Student: What surface does this antibody Fv cover on its target, a HEPN domain-containing protein from Bacillota?

Target: MNRMEKCGYWLMLSDYDLGTIDVLISGERWVYVAFLCQQAVERQLKAMYVYYTDAEPPKTHNVNFLFSKVTGHPAFLAEADNARFLERRNACEDFLMDVMFYYMSDYPFSYKNIAGRFVDASLALELYKKTKDMVAFLRSFLPPIEIPKIPS

Starting Fv: VH: EVQLVQSGAEVKKPGASVKVSCKASGYTISDYIMHWVRQAPGQGLEWIGGIFSGFEFTYYRRKFQGRVTMTADTSTSTVYMELSSLRSEDTAVYYCARLVTLIHLGEDGRDYWGQGTLVTVSS VL: DVQVTQSPSSLSASVGDRVTITCRSSQSLRSFLRISLLSWYLHKPGKAPQLLIYDVSSRASGVPDRFSGSGSGTDFTLTISSLQPEDFATYYCLQDSLGSLTFGQGTKVEIK

Predicted starting complex, target first:
């Protein structure tokens, strides 16, 4: 597969995650809404990584690292609308920090983990809304990409 | 018994870099955030950033973003903080610490601090 | 960035006195979670800082009960009910705003 086809594959996986979140919301599974928000953003960033670097994305769940590697790459800096990106850069980094902290709090290093203290319907729904906005914003820096259908 | 042992004092010129080590014993460093805090002469405590190596995650106070790098070597149970483009105002005692925070309240309500490393930046 | 202001910056007191130190944070909305944890530290020259209070009011391991913390929102207080000779030190509050840590500027407690 060329980089365009690989990019489309990562976008397909991100879209599948977003669709799965809708099912989790209807089932009131708020902790897993937060978990899949991280995964959808990660896969969107990995799609961008493949597109801009023509290389396999790092095996990481660190969305802040992926964001830094993509948006700091010479190809992104040369092609992207830098004024539009720079306008939202800090807000993106702040949101990705929140996403990353939710992801880390799923692991039971301590029975007082933050995710176990604070994830409810209101918080999960707000996170999902911001995740959709973040994914849409990031995707606007890609050209039209053919996204394959998931076999059903 | 948790212990944090830091590398020795350093003297550097402006524009250079310094790399301070923090060797941990008595726990698994990938399970906790290691924080770095400094105190300049006559000044208060200042948080620099932290590393959660189990998640390959670092976060830095915005003032230090671009000048600081934190890394970990789990095989030697050692965390490193590197500060580049040194200035005279970077002269301080640098501490590594495992702190009670929102991510890790800990079972015993106890911090652990290294002994501190004096870094002097002078021309 | 969260800004944290302690009051007073210094005070003089005698053994047996009741001492109150306050900490006020500027509320940063960087995180939509709006979750924070406030801790209090004691620091003496030549020694590492010592945790006294975490999560606003919880005493750290081995900390005497003369130390208490209280507060909510943006306003927090450390109280030493009866000052002892070993309590002459600089005190710091630390605000944890979901991964962003900010120390107050410190309060020096000196013997009168």
């Amino acid at each position: 597969m060329n980089r365009m086809e690989k990019c489309g594959y990562w976008l397909m996986l991100s879209d599948y995650d977003l669709g799965t979140i809708d099912v989790l919301i209807s089932g009131e599974r708020w902790v897993y809404v937060a978990f899949l928000c991280q995964q959808a953003v990660e896969r969107q960033l990995k799609a961008m990584y493949v597109y801009y670097t023509d290389a396999e994305p790092p095996k990481t769940h660190n969305v802040n690292f992926l964001f830094s590697k993509v948006t700091g790459h010479p190809a992104f800096l040369a092609e992207a609308d830098n004024a539009r990106f720079l306008e939202r850069r800090n807000a993106c980094e702040d949101f990705l920090m929140d996403v990353m902290f939710y992801y880390m709090s799923d692991y039971p290093f301590s029975y007082k983990n933050i995710a176990g203290r604070f994830v409810d319907a209101s918080l999960a729904l707000e996170l999902y809304k911001k995740t959709k906005d973040m994914v849409a914003f990031l995707r606007s820096f890609l050209p039209p990409i053919e996204i394959p259908k998931i076999p059903s | 018994e948790v212990q944090l042992v830091q590398s020795g004092a350093e003297v550097k010129k402006p524009g250079a870099s310094v790399k301070v080590s923090c060797k941990a014993s008595g726990y698994t460093i990938s399970d906790y955030i290691m924080h770095w805090v400094r105190q300049a002469p006559g000044q208060g405590l200042e948080w620099i950033g932290g590393i959660f190596s189990g998640f390959e995650f670092t976060y830095y106070r915005r003032k230090f973003q671009g000048r600081v790098t934190m890394t970990a070597d789990t095989s030697t149970s050692t965390v490193y903080m590197e500060l580049s483009s040194l200035r005279s105002e970077d002269t301080a005692v640098y501490y590594c610490a495992r702190l009670v925070t929102l991510i890790h309240l800990g079972e015993d309500g106890r911090d652990y601090w290294g002994q501190g490393t004096l870094v002097t930046v002078s021309s | 960035d969260v800004q944290v202001t302690q009051s007073p910056s210094s005070l003089s007191a005698s053994v047996g006195d009741r001492v109150t130190i306050t900490c006020r944070s500027s509320q940063s909305l960087r995180s939509f979670l709006r979750i924070s944890l406030l801790s209090w530290y004691l620091h003496k020259p030549g020694k590492a800082p010592q945790l006294l209070i975490y999560d606003v009011s919880s005493r750290a391991s081995g900390v005497p009960d003369r130390f208490s913390g209280s507060g909510s929102g943006t306003d927090f207080t450390l109280t030493i009910s009866s000052l002892q000779p070993e309590d002459f030190a600089t005190y710091y509050c630390l605000q944890d705003s979901l991964g962003s840590l900010t120390f107050g500027q410190g309060t020096k407690v000196e013997i009168k």

Tutor: A mostly helical face rich in methionines and aromatic rings, with charged residues and loops alongside. Every structure here is a computed model, and every binding outcome is a prediction from those models, with nothing measured. H: and L: mark the binder's heavy and light chains, and target residues have no prefix. Numbering runs sequentially along each chain, without an antibody scheme.

Student: Taking the start as our incumbent, does H:F57→S push affinity up or down?

Tutor: Down, and a long way, the prediction says. H:F57, in CDR-H2, rests against M97, M100, F101 and M104. With serine, no reliable bound arrangement emerges, so there are no new contacts to interpret. Presumably a small polar side chain cannot cover that greasy patch. The start remains the incumbent.

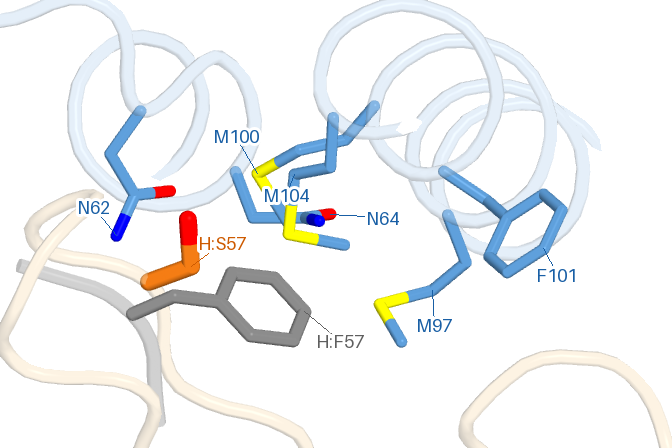
H:F57→S near M97, M100, F101 and M104, with the old side chain gray, the new one orange and target residues blue. The close-ups each come from a single predicted structure, whose polar contacts are dashed; a bond that most other predictions lack is treated as absent in the text.

Student: Is L:S31→R favourable or unfavourable for binding?

Tutor: Neither; it looks neutral in the model. This CDR-L1 serine hydrogen-bonds to D98, whereas arginine sits near the similarly charged K130. Elsewhere, the loop loses packing against Y102 and L127, while gains include a salt bridge from H:R62 to E93. These changes may cancel, and serine stays.

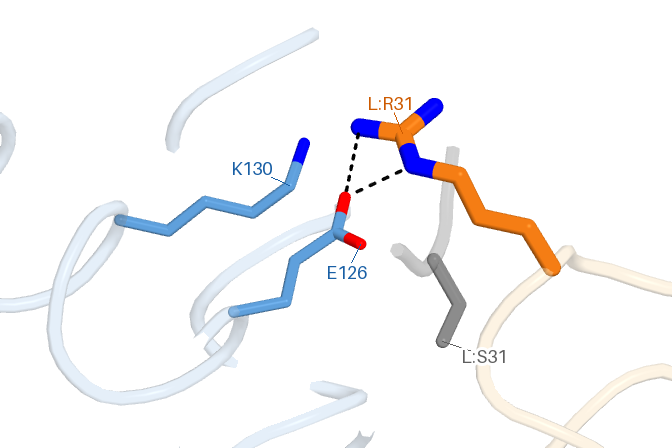
L:S31→R beside E126 and K130, with the old binder overlaid on the new pose.

Student: Does the L:I35→V variant lose affinity for the target?

Tutor: No, it is predicted to gain affinity, and it becomes the incumbent. Either side chain at this CDR-L1 position meets F118. Nearby, L:L33 gains a backbone hydrogen bond to Y102 and settles against E126 and L127, while L:S31 releases D98 and L:F32 leaves D98 and L127. The benefit may come from the loop reseating, since the F118 contact alone doesn't explain it.

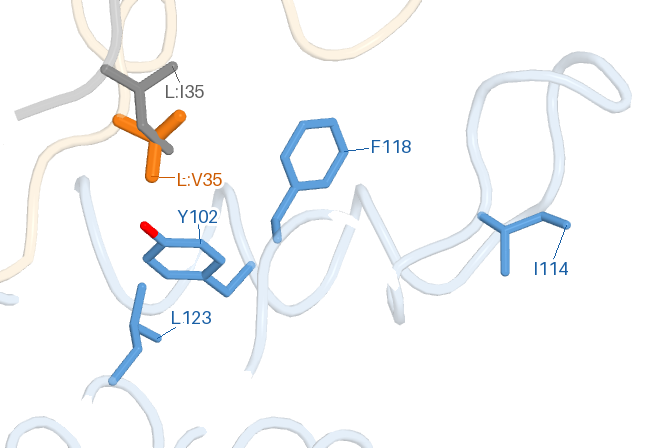
L:I35→V with Y102, I114, F118 and L123.

Student: Judge the H:F57→L variant: does binding drop?

Tutor: Yes, predicted binding drops sharply. In the incumbent, the phenylalanine lies across M97, M100 and M104; with leucine, the binder cannot be placed with confidence. Leucine is hydrophobic too, so I infer that these methionines favor a broad, flat ring. Phenylalanine stays.

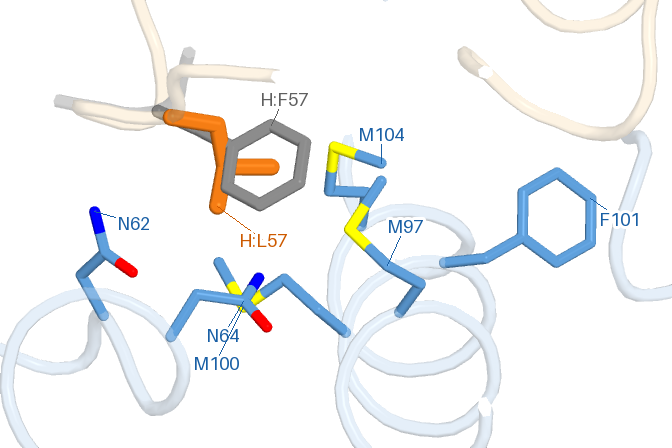
H:F57→L with M97, M100, F101 and M104.

Student: Weaker or stronger: the binder with H:F57→P?

Tutor: Much weaker, by prediction, so the incumbent stands. The ring's packing against the methionines again gives way to an uncertain complex. Proline removes the aromatic face and constrains the backbone, though the serine and leucine results suggest that losing the ring is damaging enough.

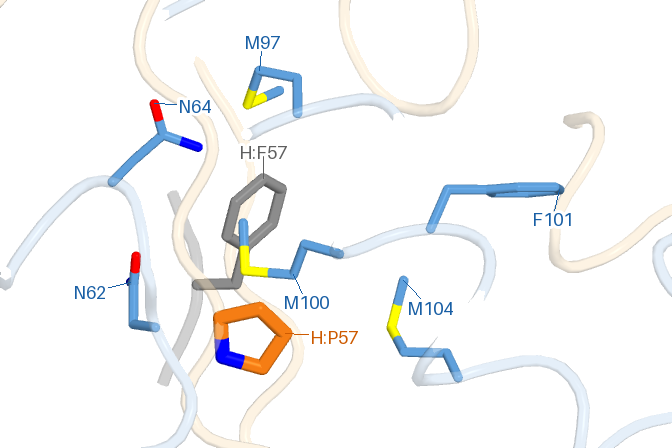
H:F57→P with M97, M100, F101 and M104.

Student: If the H:Y59→D variant were built, would it beat the incumbent?

Tutor: Probably not; it is expected to fall short. This CDR-H2 tyrosine leans on M97, which aspartate only grazes, and H:F55 also loses contact with M100. A short, charged side chain seems a poor partner for methionine. Tyrosine is retained.

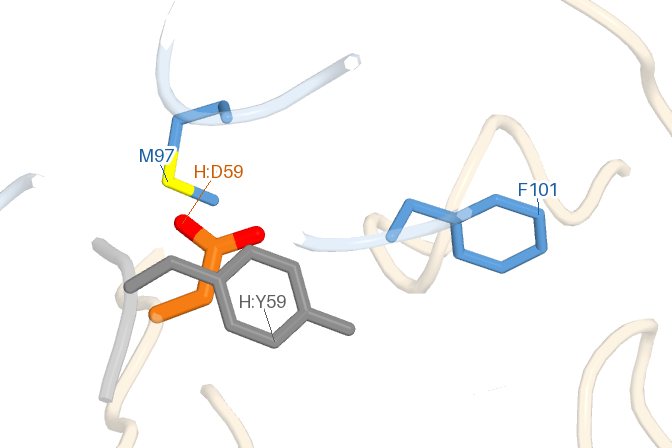
H:Y59→D beside M97 and F101.

Student: I'd welcome your opinion on whether L:L98→F moves affinity up or down.

Tutor: Neither direction, the model suggests. In CDR-L3, leucine touches D98, F101 and Y102. Phenylalanine keeps F101 but otherwise turns to M97, M100 and M104. Meanwhile, H:L105 gains packing with N113, L:R34 hydrogen-bonds to the D94 backbone, and H:F55 loses M100. It looks like an even trade, and leucine stays.

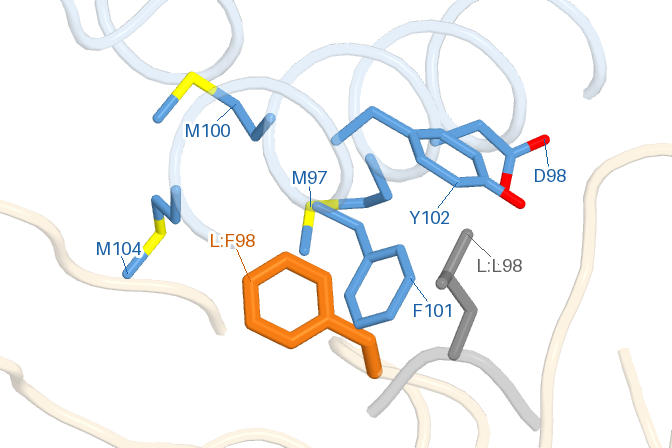
L:L98→F among M97, D98, M100, F101, Y102 and M104.

Student: Would you call L:V35→W favourable or unfavourable?

Tutor: Neither; computed binding is about the same. Tryptophan keeps valine's contact with F118 and reaches Y102, while H:R62 picks up N90. There is evidently room for a large ring, so valine's advantage over isoleucine is unlikely to be simply a matter of size. The incumbent keeps valine.

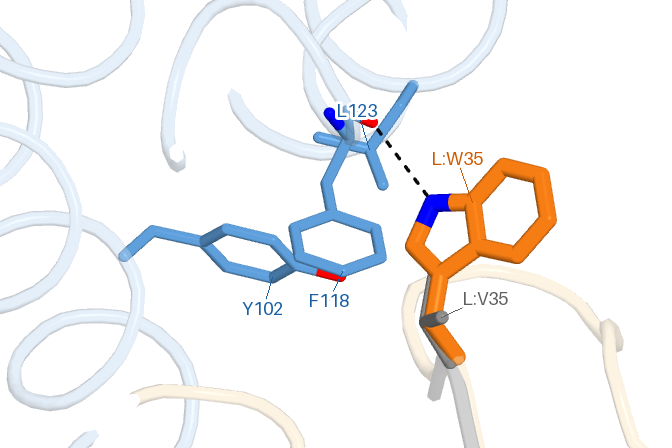
L:V35→W with Y102, F118 and L123.

Student: Does the H:L105→N mutation cost any affinity?

Tutor: Yes, predicted affinity is lost. This CDR-H3 leucine brushes K112, N113 and R117. Asparagine sits more firmly against K112, while L:L98 loses D98. Leucine may better suit the hydrocarbon stems of lysine and arginine, but such light contacts don't settle the cause. The mutation is left behind.

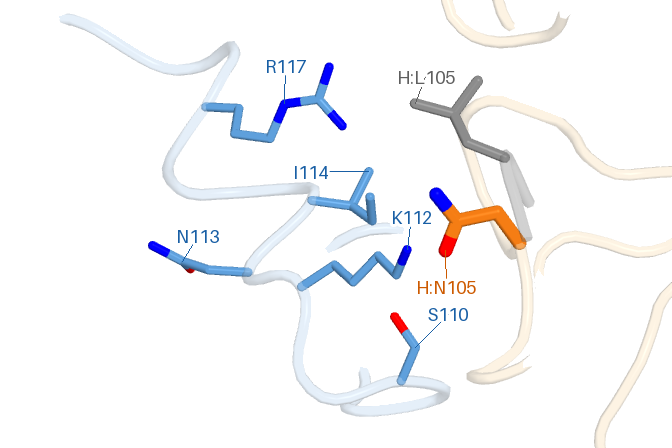
H:L105→N near K112, N113 and R117.

Student: Now judge L:L98→Y: does binding to the target drop?

Tutor: Yes, it drops in the prediction. Tyrosine retains F101 but gives up leucine's contacts with D98 and Y102. L:L33 also loses its hydrogen bond to Y102 and its packing against E126 and L127. Since phenylalanine is tolerated here, the added hydroxyl is the likely difficulty, perhaps because it is costly to bury. Leucine remains.

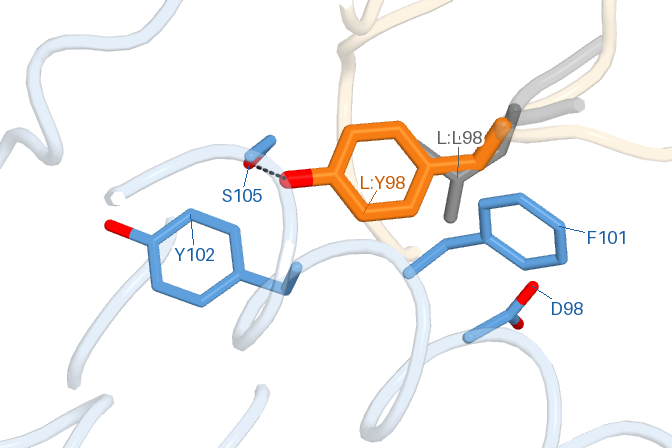
L:L98→Y with D98, F101, Y102 and S105.

Student: Is the binder weaker or stronger with H:G106→Y?

Tutor: Neither, as modelled. This CDR-H3 glycine makes a backbone hydrogen bond to K112, whereas tyrosine lies against K112 and I114. The new packing may just repay the lost bond. The incumbent is unchanged.

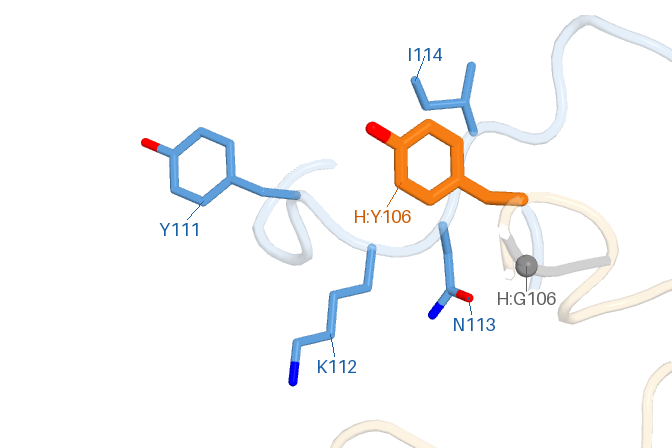
H:G106→Y near K112 and I114, with the old binder overlaid on the new pose.

Student: Assuming the L:R30→V variant were built, would it bind better than the incumbent?

Tutor: Probably not; the prediction puts it behind. In the incumbent, this CDR-L1 arginine forms a salt bridge with D120. Valine finds no lasting partner, and L:L33 loses its hydrogen bond to Y102 and its hold on E126 and L127. Arginine's reach and charge may help position the loop, and it stays.

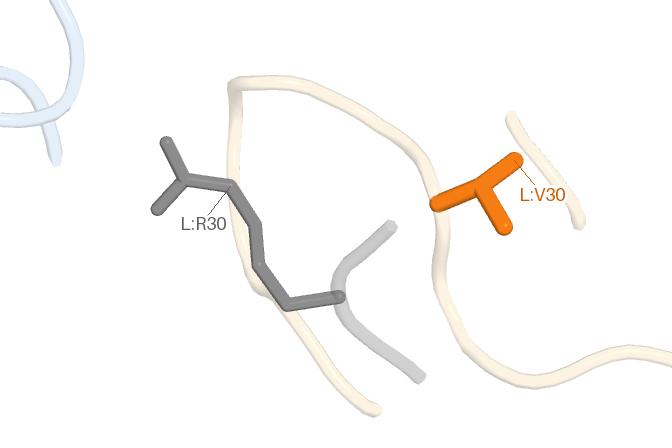
L:R30→V, with the old binder overlaid on the new pose and no target residue near enough to draw.

Student: Which way does L:F32→G push affinity, up or down?

Tutor: Up, by prediction, making this variant the incumbent. The CDR-L1 phenylalanine rests against E126, which glycine scarcely reaches. That reduced contact doesn't explain a gain. Possibly a greasy ring is poorly placed beside a carboxylate, or glycine lets the backbone relax.

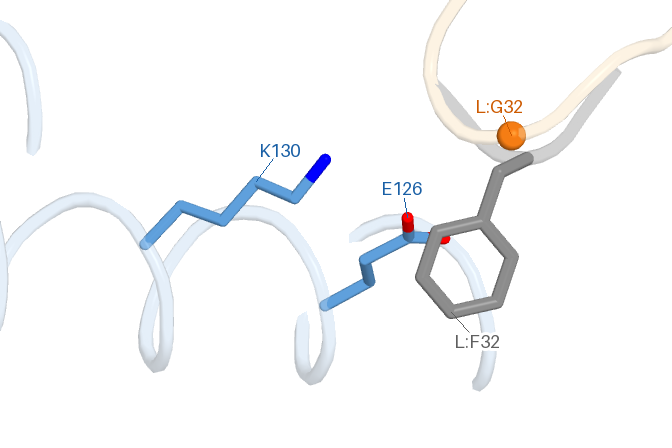
L:F32→G beside E126 and K130.

Student: State whether H:S30→V is favourable or unfavourable for binding.

Tutor: Neither; the predicted effect is neutral. This CDR-H1 serine has no persistent contact with the target, and valine merely skims F109, probably too lightly to matter. Serine is kept.

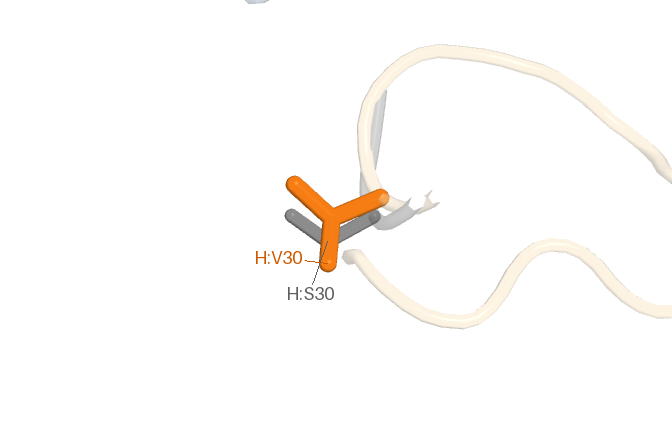
H:S30→V, with no target residue near enough to draw.

Student: Which design ranks highest overall?

Tutor: The one carrying L:I35→V and L:F32→G. Its predicted binding is far better than the start's, though confidence in the modelled interface is only moderate.

Its sequence is: VH: EVQLVQSGAEVKKPGASVKVSCKASGYTISDYIMHWVRQAPGQGLEWIGGIFSGFEFTYYRRKFQGRVTMTADTSTSTVYMELSSLRSEDTAVYYCARLVTLIHLGEDGRDYWGQGTLVTVSS VL: DVQVTQSPSSLSASVGDRVTITCRSSQSLRSGLRVSLLSWYLHKPGKAPQLLIYDVSSRASGVPDRFSGSGSGTDFTLTISSLQPEDFATYYCLQDSLGSLTFGQGTKVEIK

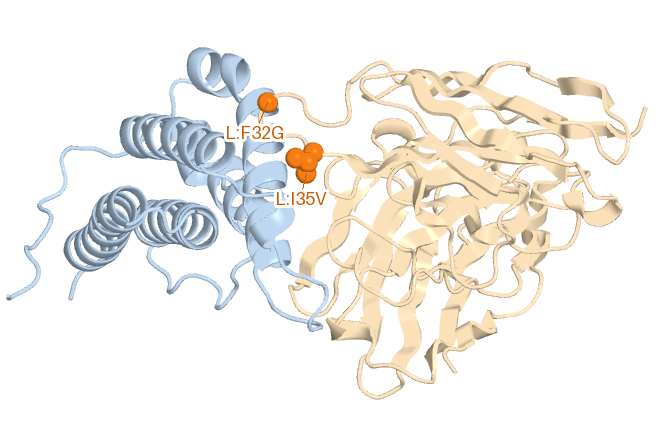
The whole final complex, with the target pale blue, the binder pale orange and the changes L:I35→V and L:F32→G marked by orange spheres.

Student: So what does this target want from a binder?

Tutor: The predictions favor CDR-H2 aromatics over the methionine patch: above all H:F57 against M97, M100 and M104, supported by H:Y59 on M97. In the final model, H:F52 and H:F55 extend that cover to F109, H:L102 and H:I103 meet F101, and salt bridges join L:R34 to D98 and L:D55 to R117, although no variant tests those positions.

In CDR-L1, they favor arginine at L:30, glycine over phenylalanine at L:32, and valine at L:35 against F118, where tryptophan does about as well. L:98 suits leucine or phenylalanine against F101, and H:105 prefers leucine to asparagine.

Avoid removing the ring at H:57, even for leucine, and avoid aspartate at H:59, tyrosine at L:98 and valine at L:30. Added bulk alone brings no predicted reward; the preference seems to be for well-matched hydrophobic surfaces and a CDR-L1 loop that seats L:L33 against Y102, E126 and L127.